The target is the sulfurtransferase complex subunit TusC from Psychrosphaera.

Target sequence: MNIKSILIIHTQPAFNDLQGKEALDLSLILGSYEQDVSVVFYKQGVFQTLAHQDPESFSQKDYTSTIKALDIYDIEKVYVHTNSLVKYGLENNERLSNVLPIEHTDFLALKITLITFL

Starting minibinder sequence: MDELEEKLERFEEKHRKLSRKFARKLRELIKEPRKKGDSDSKEVKKKIEEILEEAFEEFKKINKEEEKIELQ

Predicted complex (target, then binder):
């Protein structure tokens, strides 16, 4: 069986993010065709991982819809880049429970060994 | 550190362009009209795997150069 290992990187907050919808679609397509999909929230994408935000401040749909869709489709390798959290002052914020922290060194290892879409 | 950051940003931009190219190929493959009476997910899966192999070869070139800079 020739399963490919894929990394999908989300770099934008969901409320502004046509790119995020396209990246989510790619994750679900590749997962449905039995590829090994990992997802990382990187740079401003880390805002999508927060458990407590005021949706009315963004006046848009729920910014967590990407992570909810990943959970529904059983994509379990979902990470948040810890250096990006620190950069935006979010290291102490509560995050969604199905998102695992990933350190920069491990993130780089995934990025160069997996087939990585930005 | 400005020079290093600029180089890393250029590599990221290059990678994003290639990502958009290959993501488009994958989406077009899924949306192609087919002989629907025979739609075979194995055939689509094989074509997906071929596109991903091509993408990986292109991404490896960029990742190799970026890895050298990240590890300096």
């Amino acid at each position: 069986m020739n399963i490919k290992s894929i990394l999908i990187i989300h770099t934008q907050p969901a409320f502004n993010d046509l790119q995020g919808k396209e990246a989510l679609d790619l994750s679900l397509i590749l997962g449905s065709y039995e590829q090994d999909v990992s997802v990382v929230f990187y740079k401003q994408g880390v805002f999508q991982t927060l458990a407590h935000q005021d949706p009315e401040s963004f006046s848009q749909k729920d910014y967590t819809s990407t992570i909810k869709a990943l959970d529904i489709y059983d994509i379990e390798k979902v990470y948040v880049h810890t250096n990006s959290l620190v950069k935006y002052g979010l290291e102490n914020n509560e995050r969604l429970s199905n998102v695992l922290p990933i350190e920069h060194t491990d993130f780089l290892a995934l990025k160069i060994t997996l087939i990585t879409f930005l | 550190m400005d020079e290093l950051e600029e180089k890393l940003e250029r590599f990221e931009e290059k990678h994003r362009k290639l990502s958009r190219k290959f993501a488009r190929k994958l989406r077009e493959l899924i949306k192609e009209p087919r002989k629907k009476g025979d739609s075979d997910s194995k055939e689509v899966k094989k074509k997906i795997e071929e596109i991903l192999e091509e993408a990986f070869e292109e991404f490896k070139k960029i990742n190799k150069e970026e890895e050298k800079i990240e590890l300096q």

All structures and outcomes here are computed predictions, not laboratory measurements.

Phe56→Lys + Glu67→Thr is annotated as enhancing predicted affinity. In binder helix 2, Phe56 lies against target Thr113, Leu114 and Ile115, whereas lysine touches only Ile115; position 67 loses steady contact with target Ile112. These losses do not explain the gain, and neither swap is isolated. The variant becomes the parent, the design on which further swaps are made.

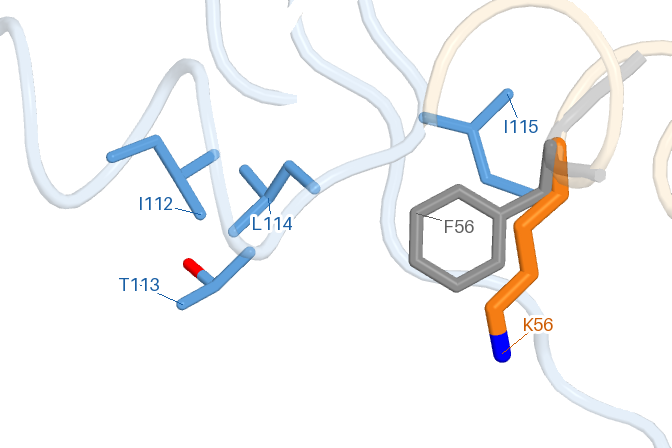
Phe56→Lys beside target Ile112 to Ile115, with the old side chain gray, the new one orange and target residues blue. These views use one predicted model apiece and draw its polar contacts as dashes; the text follows the consensus of the predictions, so the two can differ.

What His15→Glu + Ile30→Val is predicted to do to binding is weaken it. In binder helix 1, glutamate gains a salt bridge to target Lys111 but gives up histidine's hydrogen bond to the target Thr116 backbone and its packing against Thr116 and Leu118. The shorter valine keeps target Ile29 but loses Tyr33. The parent is retained.

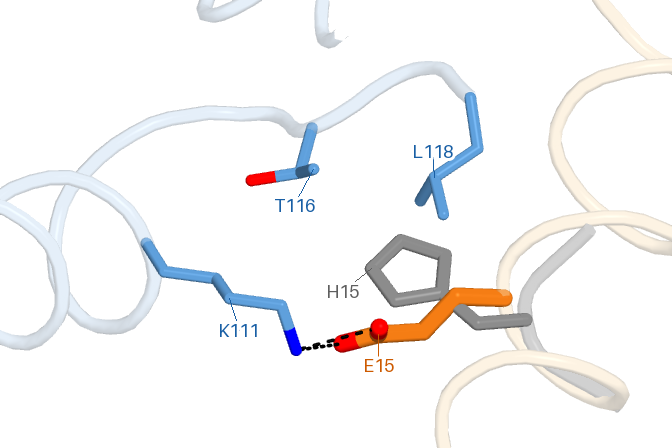
His15→Glu with target Lys111, Thr116 and Leu118.

If Arg16→Gln + Glu53→Ser is applied, predicted binding stays about flat. Glutamine still rests against target Leu118, and serine replaces a salt bridge to target Lys4 with a hydrogen bond. Keeping both partners may explain the tolerance. Neither swap is carried forward.

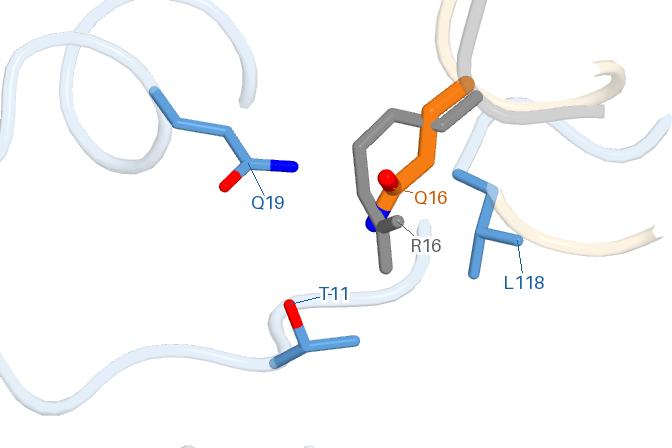
Arg16→Gln with target Thr11, Gln19 and Leu118.

One would expect the Glu12→Asp + Phe22→Leu variant to bind far more weakly than the parent. Both helix 1 positions keep their partners, and aspartate adds a salt bridge to target Lys111. However, binder His15 loses its backbone hydrogen bond, while binder Ser19 and Phe59 lose packing against target Leu118 and Phe117, respectively. The smaller side chains may shift the fit along the target's C-terminal strand.

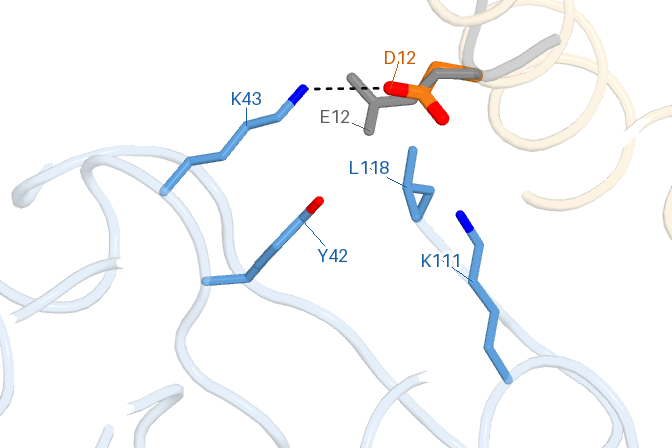
Glu12→Asp with target Tyr42, Lys43, Lys111 and Leu118.

If Ser19→Asn + Arg27→His is made, predicted binding is much poorer. Asparagine keeps serine's contacts with target Phe117 and Leu118, but histidine trades arginine's salt bridge to target Asp25 for packing against Asp25 and Ile29. Binder His15 also leaves target Thr116. Lost charge pairing, crowding at position 19, or both could be responsible.

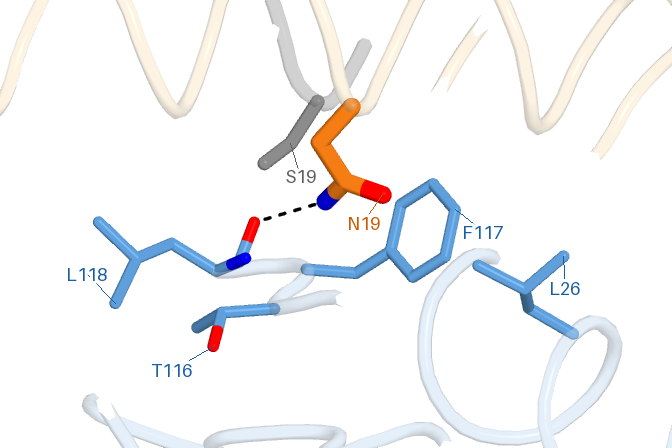
Ser19→Asn with target Leu26, Thr116, Phe117 and Leu118.

Variant His15→Ser + Ile30→Trp gives a predicted affinity loss. Serine only grazes target Leu118 and makes no hydrogen bond to Thr116. Tryptophan adds target Ser32 to the existing Ile29 and Tyr33 contacts, but binder Lys45 loses its salt bridge to target Glu34. The larger ring apparently does not make up for these losses.

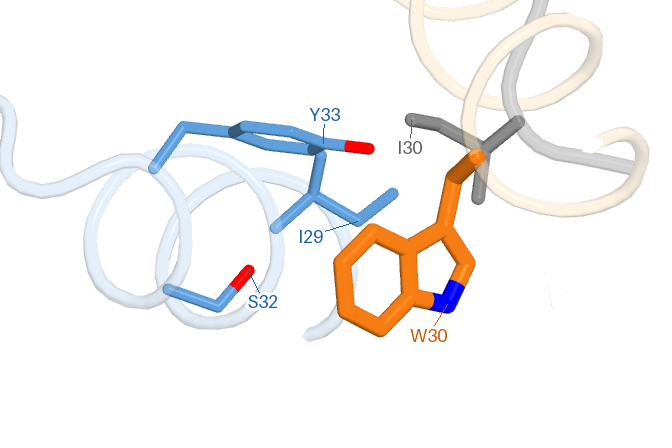
Ile30→Trp with target Ile29, Ser32 and Tyr33.

Ser19→Ile + Val44→Met is annotated as sharply reducing predicted affinity. In the parent, Ser19 hydrogen-bonds to the target Leu118 backbone and Val44 touches target Tyr33. The variant cannot be placed reliably on the target, so its contacts are unknown. Isoleucine is bulkier than serine and lacks its hydroxyl, a plausible liability, though methionine may contribute.

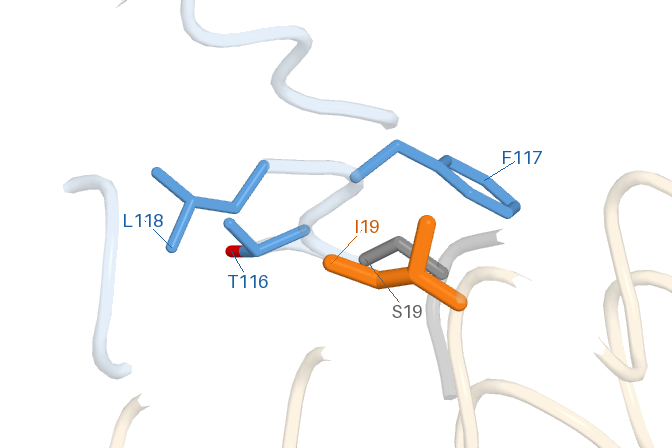
Ser19→Ile with target Thr116, Phe117 and Leu118.

The modelled effect of Arg16→Tyr + Arg27→His is to weaken binding greatly. Position 16 moves from target Leu118 to Gln19, the salt bridge to target Asp25 disappears, and binder His15 loses its hydrogen bond. Both variants carrying the mostly neutral His27 fare badly, suggesting that arginine's charge matters, although neither tests it alone.

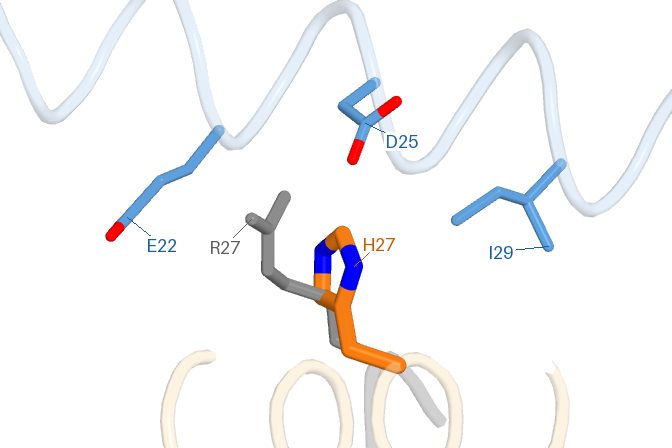
Arg27→His with target Glu22, Asp25 and Ile29.

If Ile30→Met + Leu52→Thr is applied, computed binding goes down steeply. Methionine preserves the contacts with target Ile29 and Tyr33. Leu52, in binder helix 2, nestles among target Lys4, Ile6, Leu30, Gln35 and Phe117, whereas threonine merely brushes this patch. A short, polar side chain probably leaves the largely nonpolar site underfilled.

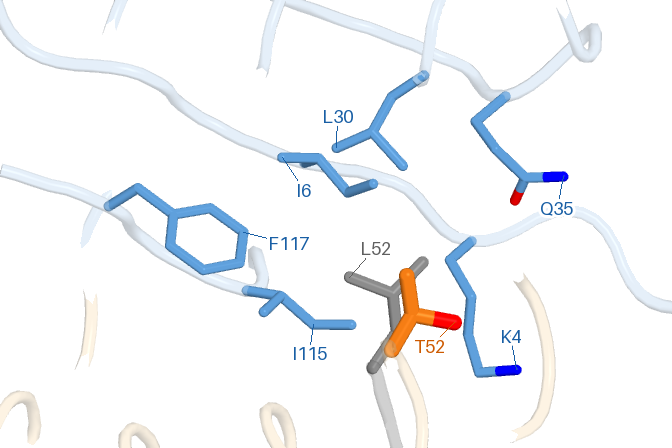
Leu52→Thr with target Lys4, Ile6, Leu30, Gln35, Ile115 and Phe117.

One would expect His15→Phe + Glu49→Ser to bind much less tightly than the parent. Phenylalanine still lies against target Thr116 and Leu118, but its ring has no nitrogen for the backbone hydrogen bond. Serine retains only faint contact with target Asn2, and binder Phe59 leaves target Phe117. Ring packing alone may be insufficient at position 15.

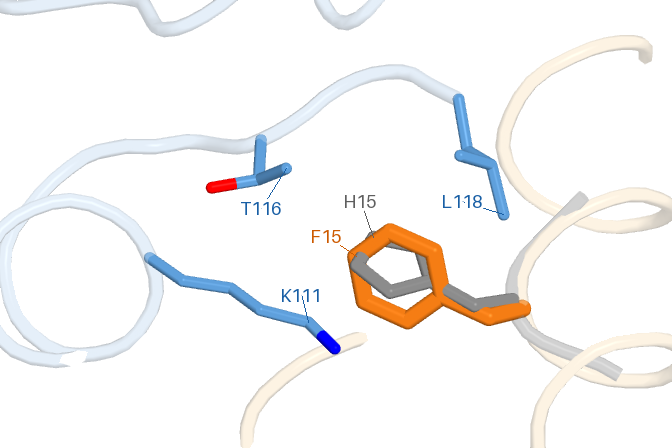
His15→Phe with target Lys111, Thr116 and Leu118.

If Leu52→Ile + Phe59→Met is made, binding is expected to be poorer. Isoleucine loses target Ile6 and Phe117, while methionine keeps Phe117 but loses target Ile115 and Thr116. Both replacements are hydrophobic, so shape seems to matter: isoleucine branches nearer the backbone, and methionine lacks a broad aromatic face.

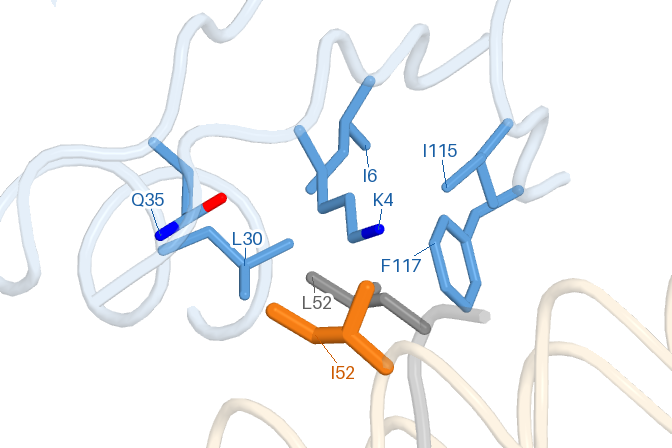
Leu52→Ile with target Lys4, Ile6, Leu30, Gln35, Ile115 and Phe117.

Variant Glu49→Gln + Lys56→Tyr yields a loss in predicted affinity. Glutamine adds a hydrogen bond to the target Asn2 backbone and contact with target Lys4, while tyrosine touches target Ile115 as lysine does. The contacts do not account for the decline.

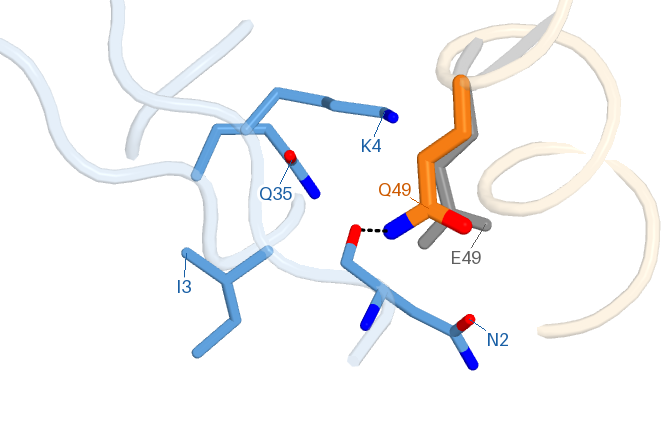
Glu49→Gln with target Asn2, Ile3, Lys4 and Gln35.

Val44→Glu + Lys56→Glu is annotated as reducing predicted affinity. Binder Glu44 hydrogen-bonds to target Tyr33, and binder Glu56 pairs with target Lys4. Meanwhile, binder Glu53 and Lys45 lose their salt bridges to target Lys4 and Glu34, and binder Leu52 leaves target Phe117. The added acids may compete with existing charge pairs.

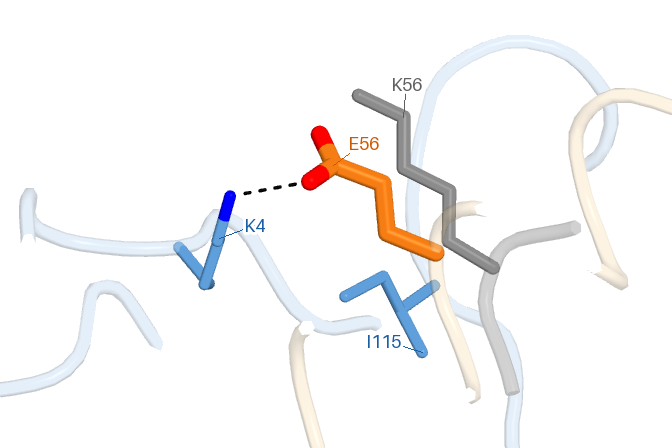
Lys56→Glu with target Lys4 and Ile115.

What Leu52→Gln + Glu70→Asp is expected to do to binding is weaken it severely. No reliable bound arrangement emerges. Since binder Glu70 has no stable target contact in the parent, the likelier cause is the polar amide replacing leucine beside target Ile6, Leu30 and Phe117, though the swaps are not separated.

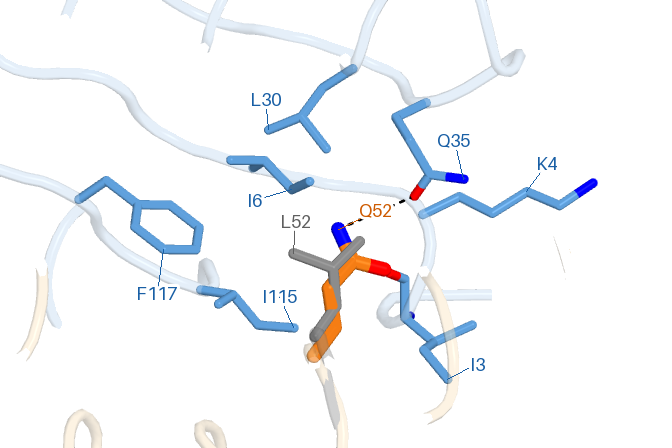
Leu52→Gln with target residues including Ile6, Leu30, Ile115 and Phe117.

If Glu12→Ile + Lys56→Ser is applied, predicted binding goes down sharply. Isoleucine touches target Tyr42 and Leu118 but cannot keep the salt bridge to target Lys43, which pairs with binder Glu9 instead. Serine still meets target Ile115. The substitute bridge may be inadequate, or shortening position 56 may carry its own cost.

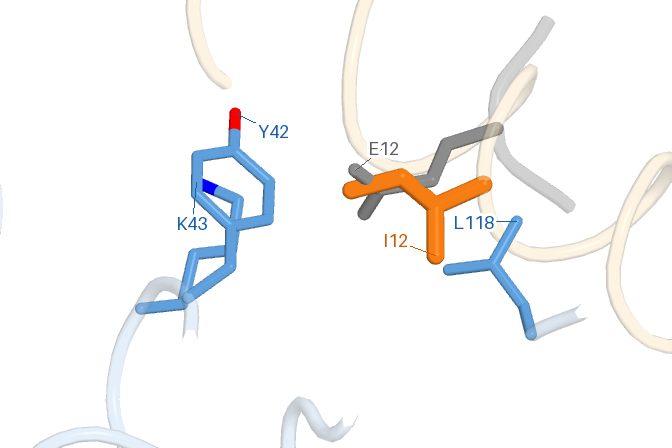
Glu12→Ile with target Tyr42, Lys43 and Leu118.

One would expect the Val44→Thr + Asn63→Ile variant to bind more tightly than the parent. Threonine, similar in shape to valine, stays against target Tyr33. Further along binder helix 2, Asn63 only skims target Lys111 and Ile112, whereas isoleucine packs against both, plausibly suiting their hydrocarbon surfaces. Binder Lys45, Glu53 and Glu66 also gain packing. The credit cannot be divided, and both swaps are kept.

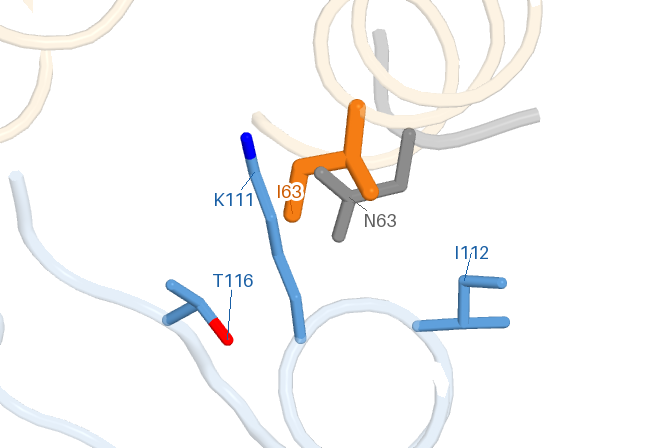
Asn63→Ile with target Lys111, Ile112 and Thr116.

The best design overall carries Val44→Thr + Phe56→Lys + Asn63→Ile + Glu67→Thr. Its interface is confidently modelled, and it is predicted to bind far better than the starting design.

Final sequence: MDELEEKLERFEEKHRKLSRKFARKLRELIKEPRKKGDSDSKETKKKIEEILEEAKEEFKKIIKEETKIELQ

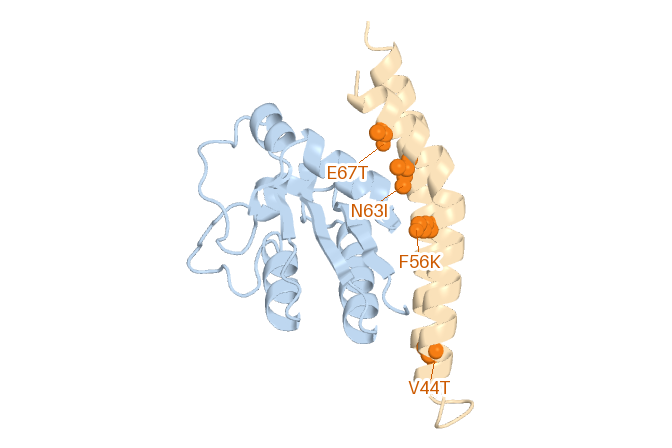
The final complex, with the target pale blue, the binder pale orange and side chains that differ from the start as orange spheres.

The predictions favor a binder that holds the target's C-terminal stretch, Ile115 to Leu118, with both helices, although paired swaps make each preference an inference. On binder helix 1, they favor Glu12 for target Lys43, His15 and a small Ser19 for hydrogen bonds to the target backbone, Phe22 against target Phe117, and Arg27 for target Asp25. On binder helix 2, they favor Leu52 in the nonpolar patch, aromatic Phe59 over the target strand, and hydrophobic Ile63 together with compact Thr44. Binder Lys56 is preferred in the combinations tried, and positions 16 and 53 tolerate polar replacements that keep their partners. The predictions disfavor enlarging binder position 19, making position 52 polar or β-branched, and gaining new contacts at the expense of existing backbone hydrogen bonds and salt bridges.